Side-chain replacements in a minibinder against Flavobacterium aldolase

Target, Flavobacterium aldolase (possibly a single domain): MKVNVFTIRLLSEKFVSDQKFLNDFLETVEFIKSDVHLVEGEVNYWSVLIHFEEKKRATKEPPKWEIREEDLRPAQFDLYIELKKWRTQKSVDDNVPSFMICHNSELLNVVVKQPKTLSDLRKIKGFGELKVENHGEEILAIVNPSDN

Starting minibinder, 85 residues: NNYDYDDYKSDAEAIAAARDMLFPDYENMDAADVAAVINYKTERYSAELFFKAAKLLYKYLGDELSKMSAEEIYIILDDILDELQ

Structure prediction before any mutation:
Amino acid sequence: MKVNVFTIRLLSEKFVSDQKFLNDFLETVEFIKSDVHLVEGEVNYWSVLIHFEEKKRATKEPPKWEIREEDLRPAQFDLYIELKKWRTQKSVDDNVPSFMICHNSELLNVVVKQPKTLSDLRKIKGFGELKVENHGEEILAIVNPSDN
Amino acid sequence: NNYDYDDYKSDAEAIAAARDMLFPDYENMDAADVAAVINYKTERYSAELFFKAAKLLYKYLGDELSKMSAEEIYIILDDILDELQ
Repeated sequence: MKVNVFTIRLLSEKFVSDQKFLNDFLETVEFIKSDVHLVEGEVNYWSVLIHFEEKKRATKEPPKWEIREEDLRPAQFDLYIELKKWRTQKSVDDNVPSFMICHNSELLNVVVKQPKTLSDLRKIKGFGELKVENHGEEILAIVNPSDN
Repeated sequence: NNYDYDDYKSDAEAIAAARDMLFPDYENMDAADVAAVINYKTERYSAELFFKAAKLLYKYLGDELSKMSAEEIYIILDDILDELQ
């Protein structure tokens, strides 16, 4: 048995969307019971505790689109960690958030696909011309360390 | 009005506010996908970290969030949460 908590904001433009979110969630699970409490504040709301069981997929499994790092071989995982260290340093040097450099999912694809050239890298989802121009040589140097 | 996590009375309130920031175009999105993102991340990360990540994502992307899929938002949210923890 699992539990989830929902908020239904009263006298708010969010009231309809809050109800829709709860109702849509209920369609995806095996409902067991609910508990409801009124919470008063600047915006009054119902706090709704839903007891349920999974009927489609376990909540501890990742969403259908997540690439999982636990599926990496040890050498791939080590390479992934090296790429994340590079991204952190690039984020500091460029003064931008890490997600503006590369996503975790993109780095996971790099370690799985093992690109050898800038052309190989451009074939990977998320590596367009600008990203390859800005980061491609650095990424390839990490992926192919005894080069050249 | 832009609240911090500590301004909310409960984790449930903070998570609802984070949902509103992350999914402004919720009405046109697959509700099961949105629920999967929220449930998965709130099972792995504290409500405070989830809220902070949502606020940071909203700060950088703003109106672009209304044009993004749940998958696209999940990808960026994952990056931010991984870094914040």

The site had two main parts. Binder helices 1 and 2 and the intervening loop met a target helix bearing Asp18, Phe21 and Asp24, along with neighboring strands bearing Arg9 and Tyr45. Binder helix 5 lay against target Trp65, Phe99 and His103. All structures and binding effects were computed, not measured. Each candidate was built on and compared with the best design so far, termed the template, and its replacements were retained only if it became the new template.

(1) Variant E13Q/R19K/A35F/Y40E was predicted to be affinity-enhancing and became the template. In helix 2, binder Ala35 had reached only target Phe21, whereas Phe35 also met Phe6 and Phe25, a plausible fit for an aromatic cluster. The other replacements shed contacts: Gln13 left target Tyr45, Lys19 kept Phe21 but lacked the arginine's salt bridge to Asp18, and Glu40 kept Pro62 but lacked the tyrosine's hydrogen bond to Glu66. Individual contributions were not separable.

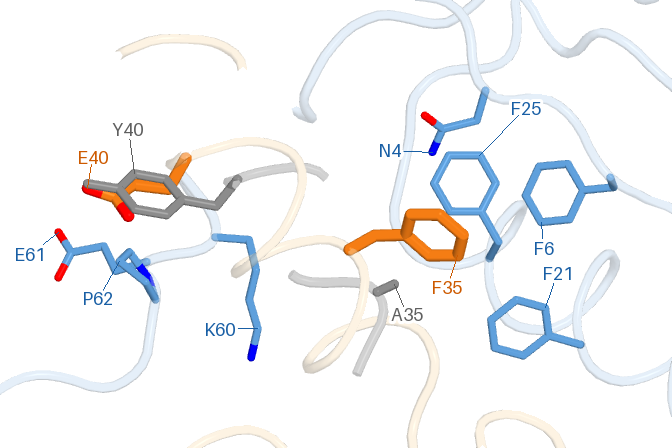
Y40E and A35F near target Phe6, Phe21, Phe25 and Pro62, with old side chains gray, new ones orange and target residues blue. Only one of the repeated predictions is pictured each time, with dashes for its possible hydrogen bonds; some don't hold up in repeat predictions, and the text doesn't count them.

(2) With P24E/E27K/D78E/E83D, predicted binding weakened sharply. The complex could not be modelled reliably, so the new contacts were unknown. In the template, binder Pro24 and Glu27 had little contact with the target, while Asp78 rested against target Trp65 and Glu83 hydrogen-bonded to Ser98. Removing a loop-stiffening proline or shortening the Ser98 partner may have contributed.

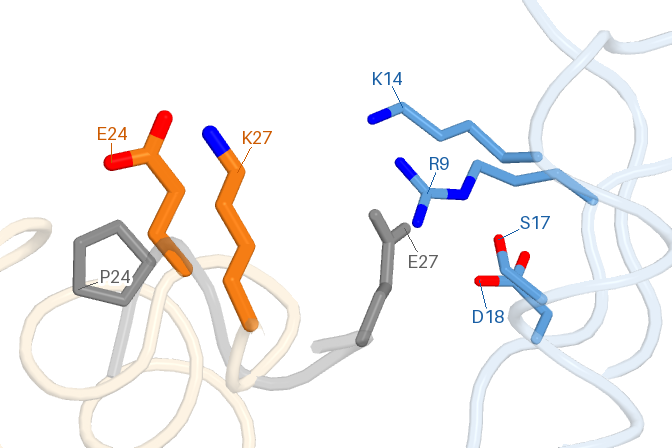
E27K and P24E, superimposed on the template's pose, near target Arg9, Lys14, Ser17 and Asp18.

(3) F35R/E43N seemed, by prediction, to hurt binding. Binder Arg35 retained target Phe25 but lost Phe6 and Phe21, and Asn43 gave up the salt bridge between Glu43 and target Lys2. Binder Tyr60 gained contact with target Met100. Either a charge among aromatic rings or the missing ion pair could have accounted for the decline.

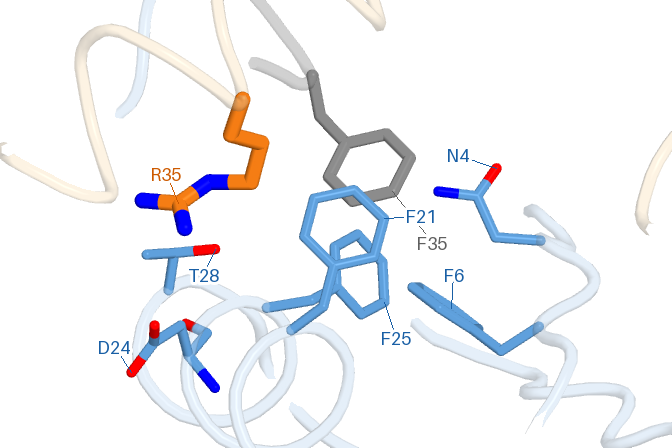
F35R among target Phe6, Phe21, Asp24, Phe25 and Thr28.

(4) For A12L/E71I/I75Y/E83L, the computed binding call was a large loss. No dependable binding mode emerged. Binder Ala12, Glu71 and Ile75 had lain against target Val5, Pro63 and His103, respectively, and Glu83 had bonded to Ser98. Larger side chains at 12 and 75 may have crowded the interface, and leucine could not supply the side-chain hydrogen bond.

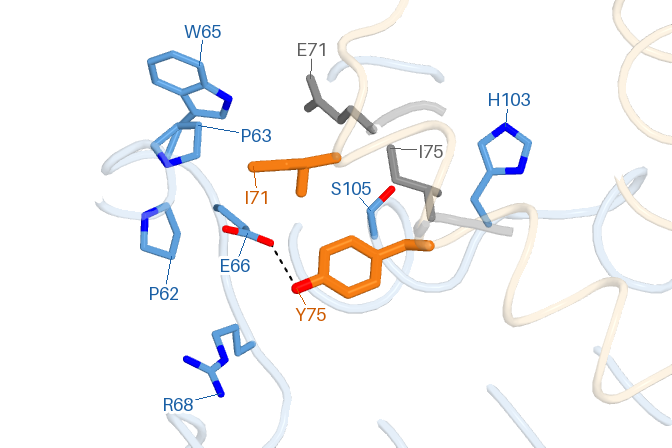
I75Y and E71I near target Pro63, Trp65, Glu66 and His103.

(5) Modelled binding strength for Y26L/A70E/D79N/I80V was far lower than for the template. The binder's placement was uncertain. In the template, binder Tyr26 had touched target Phe21, Ile80 had touched Phe99, and Ala70 had no persistent partner. Binder Asp79 had lain against Phe99 and hydrogen-bonded to His103 and the Asn104 backbone. Both parts of the site were thus disturbed at once, leaving the cause unresolved.

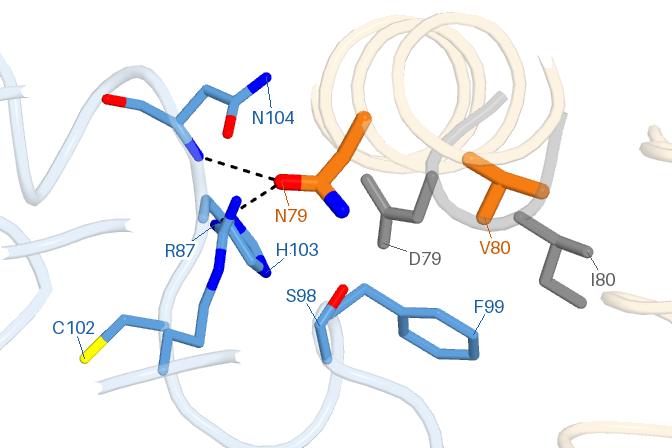
D79N and I80V near target Ser98, Phe99, His103 and Asn104.

(6) Variant A16K/Y26R/E43D/D78E was predicted to be strongly affinity-lowering. It also yielded no trustworthy complex. Binder Ala16 had lacked a lasting contact, but Tyr26, Glu43 and Asp78 had engaged target Phe21, Lys2 and Trp65, respectively. The acid exchanges preserved charge while altering reach, and arginine removed the aromatic ring beside Phe21. Any of these might have mattered.

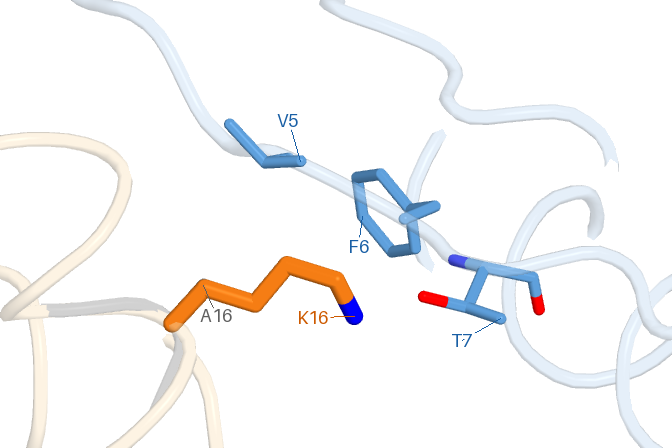
A16K, superimposed on the template's pose, near target Val5, Phe6 and Thr7.

(7) With V34S/L56K, predicted binding improved, and this candidate became the template. Neither position, in binder helices 2 and 3, consistently touched the target before or after. The binder nevertheless settled differently: Ala12 reached target Phe6, Gln13 hydrogen-bonded to Tyr45 and Ile15 met Phe21, while Ala31 left Asp24. The benefit of these more polar side chains was presumably indirect, through the seating of helix 1.

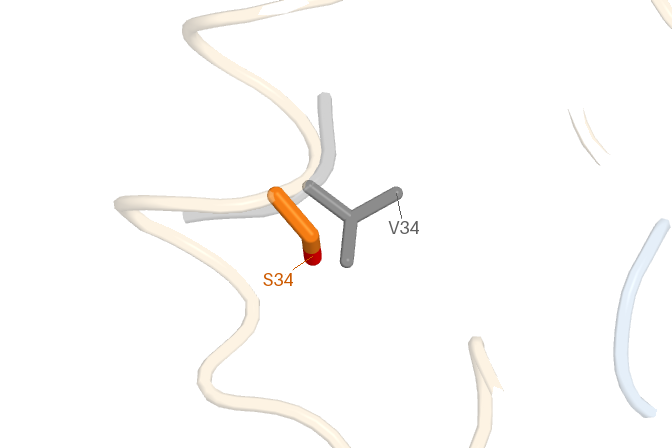
V34S, with the previous binder superimposed on the new pose and no target residue near enough to draw.

(8) Y26W/I75V appeared in the model to hurt binding badly. Binder Trp26 still lay against target Lys20 and Phe21 but lacked the hydrogen bond from Tyr26 to Asp24. The smaller Val75 still met target His103. Helix 1 lost its recently gained contacts with Phe6, Tyr45 and Phe21. This suggested that an aromatic ring without the tyrosine hydroxyl was insufficient, although the valine may have shared responsibility.

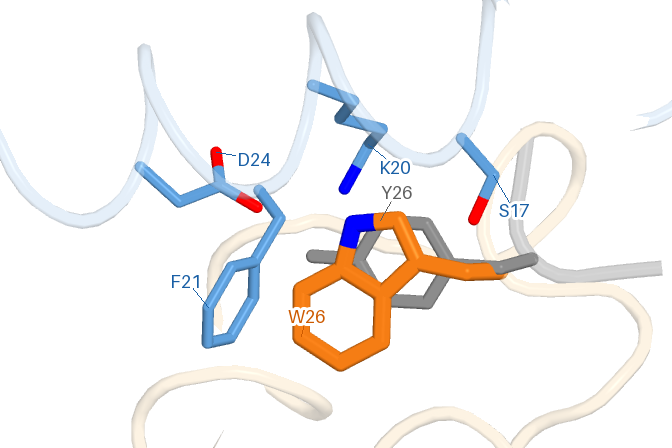
Y26W beside target Ser17, Lys20, Phe21 and Asp24.

(9) The predicted call for Q13Y/A70D was a large loss of binding. Binder Gln13 had hydrogen-bonded to target Tyr45, whereas Tyr13 lay among Phe6, Phe21 and Phe25 in a different binding mode. Position 70 remained off the interface. The new ring may have competed for the aromatic patch used by binder Phe35.

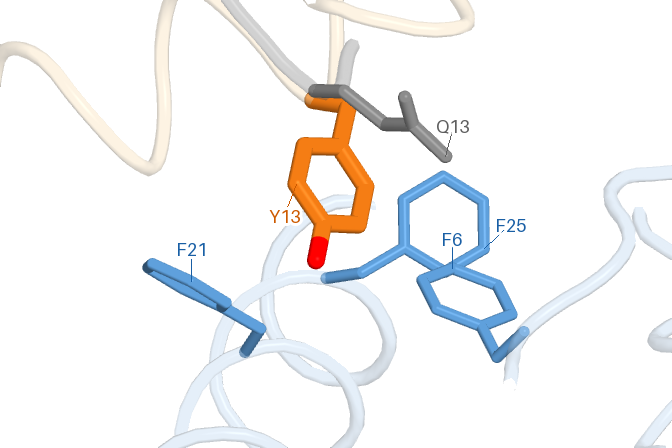
Q13Y near target Phe6, Phe21 and Phe25, with the previous binder superimposed on the new pose.

(10) For D78F/D82Y, computed binding strength fell far below that of the template. No credible arrangement of the complex was obtained. Binder Asp78 had only grazed target Asn104, but Asp82 had hydrogen-bonded to it and formed a salt bridge with Lys84, despite nearby Glu69. Bulky, uncharged rings probably suited this polar edge poorly.

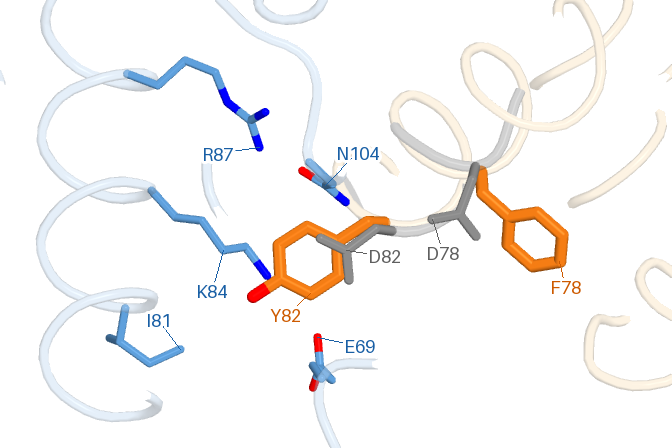
D82Y and D78F, superimposed on the template's pose, near target Glu69, Lys84, Arg87 and Asn104.

(11) Variant E27K/F35R was classed in the model as strongly affinity-lowering. Binder Glu27 had rested against target Val16 and Ser17, and Phe35 against Phe21, Asp24, Phe25 and Thr28. Neither new side chain held a partner, and the binder moved, losing helix 1 contacts with Val5, Phe6 and Tyr45. Together with candidate 3, this argued against arginine at 35, though it was never tested alone.

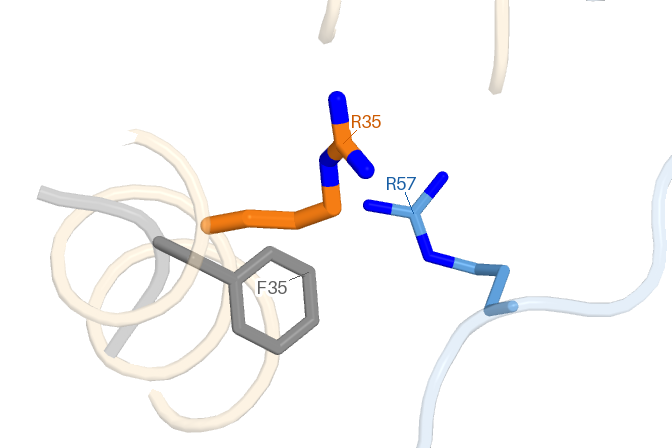
F35R near target Arg57, with the previous binder superimposed on the new pose.

(12) With D20E, binding was predicted to weaken greatly. In helix 1, binder Asp20 had formed salt bridges with target Arg9 and Lys14, close to the similarly charged Asp18. Glu20 kept no regular contact. The binder was displaced, gaining a salt bridge from Asp33 to target Lys60 but losing the Gln13 and Ile15 contacts. Since only a methylene group was added, side-chain geometry appeared to matter here as well as charge.

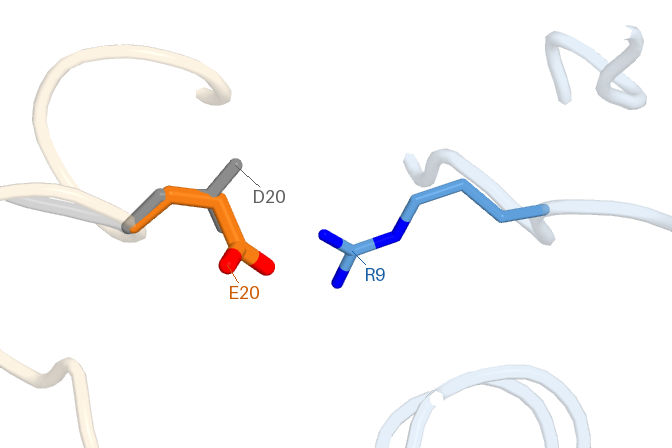
D20E near target Arg9, with the previous binder superimposed on the new pose.

(13) K41F seemed to help predicted binding, and the candidate became the template. Neither lysine nor phenylalanine at this helix 2 position durably contacted the target. Elsewhere, binder Ala31, Tyr74 and Ile75 gained contacts with target Asp24, Pro63 and Trp65, respectively. Binder Glu71 left Trp65, and Glu40 no longer sat near the like-charged target Glu66. The ring may have adjusted the binder's internal packing, but the contacts did not establish a mechanism.

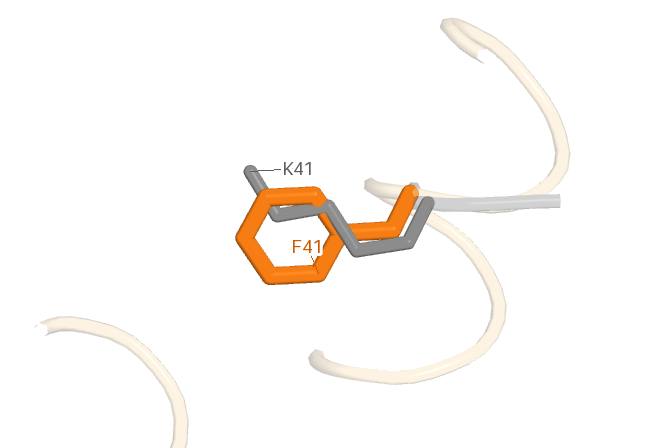
K41F, with no target residue near enough to draw.

(14) The modelled binding call for D20G/F35M/I75S/D79N was a large loss. Binder Gly20 forfeited the salt bridge to target Arg9, and Met35 left Phe21 and Phe25, lying against Glu27 and Thr28 as the binder moved. Binder Ser75 lost Trp65 but hydrogen-bonded to target Asn104 and Ser105, while Asn79 exchanged its bonds to His103 and Asn104 for bonds to Arg87 and Ser98. The new polar contacts apparently did not offset those surrendered.

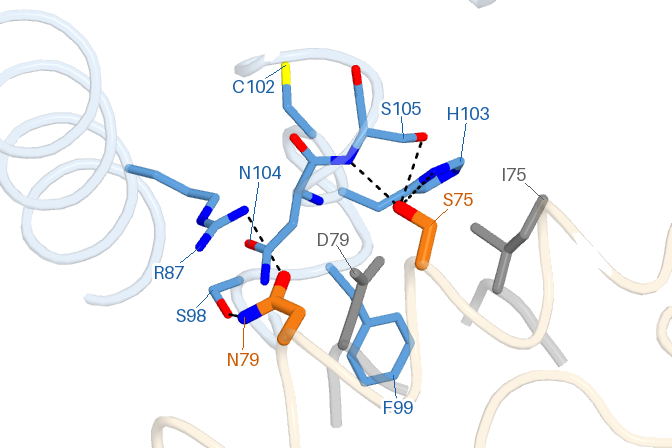
D79N and I75S near target Arg87, Ser98, Phe99, His103, Asn104 and Ser105.

(15) Binding strength for K19Y/Y26N was expected to be far lower than for the template. Binder Lys19 had by then acquired a salt bridge to target Asp18 and a hydrogen bond to Ser17. Tyr19 lost these, kept Phe21 and bonded to Asp24, while Asn26 lost the tyrosine's contacts with Lys20, Phe21 and Asp24. Helix 1 also released Val5 and Tyr45. Reaching Asp24 from another position did not appear to compensate.

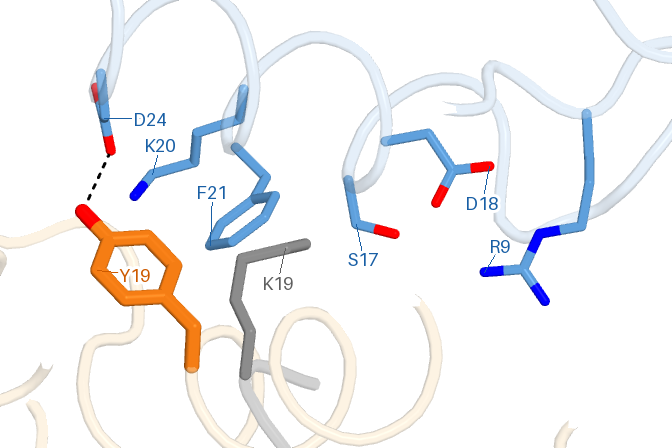
K19Y near target Ser17, Asp18, Phe21 and Asp24.

(16) Variant D20F/P24V/S34M/I76V was computed to be strongly affinity-lowering. Binder Phe20 lay against target Thr7 and Arg9 but could not form a salt bridge. Val24, like the proline, only brushed target Lys14, and Met34, previously a serine skimming Lys20, reached Phe21. Shortening binder Ile76 nearly removed its contact with target Phe99 and His103. The binder was repositioned, and the added nonpolar contacts seemed a poor exchange.

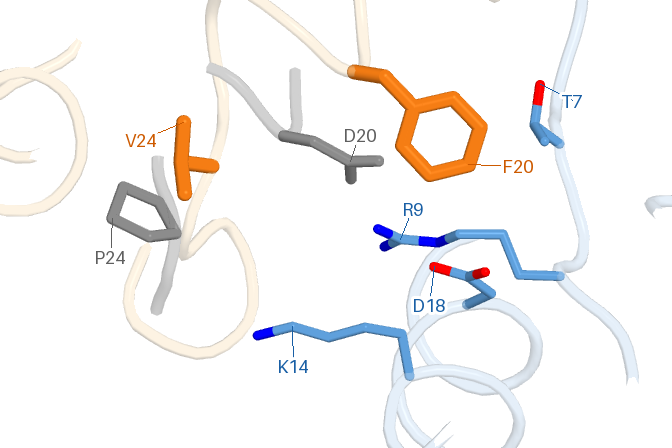
D20F and P24V near target Thr7, Arg9, Lys14 and Asp18.

The best design was candidate 13, carrying E13Q/R19K/V34S/A35F/Y40E/K41F/L56K. Its interface was modelled with confidence, and it was predicted to bind far better than the starting minibinder.

Final sequence: NNYDYDDYKSDAQAIAAAKDMLFPDYENMDAADSFAVINEFTERYSAELFFKAAKKLYKYLGDELSKMSAEEIYIILDDILDELQ

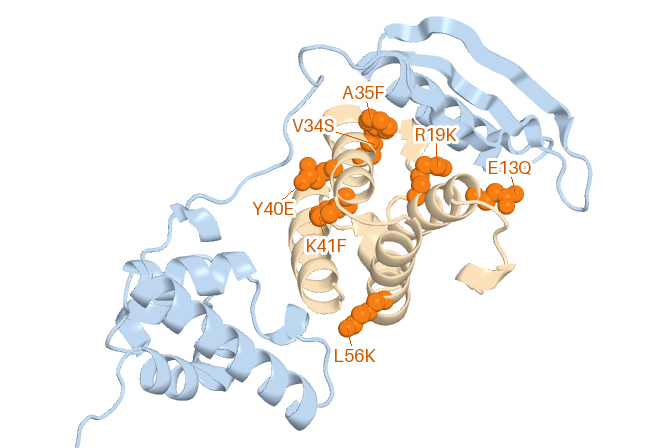
The final complex, with the target pale blue, the binder pale orange and side chains differing from the start as orange spheres.

Overall, the predictions favored nonpolar packing around target Phe21 and Phe99, bordered by closely fitted polar groups. Around Phe21, they favored binder Phe35, which also reached Phe25, supported by Ile15, Ile38 and a tyrosine at 26 able to bond to target Asp24. In helix 1, they favored a short acid at 20 for target Arg9, a lysine at 19 for Asp18 and a glutamine at 13 for Tyr45. At target Trp65, Phe99 and His103, the preferred design presented hydrophobic Tyr60, Tyr74, Ile75, Ile76 and Ile80, with acidic Asp79, Asp82 and Glu83 serving target His103, Asn104, Lys84 and Ser98. Binder Ser34, Lys56 and Phe41 appeared to help indirectly.

The predictions disfavored lengthening or removing the acid at 20, replacing Tyr26 or Phe35, shrinking Ile75 or Ile76, and placing aromatic rings at 13, 19, 78 or 82. Of these cautions, only that against D20E rested on an isolated replacement; the others were inferred from combinations.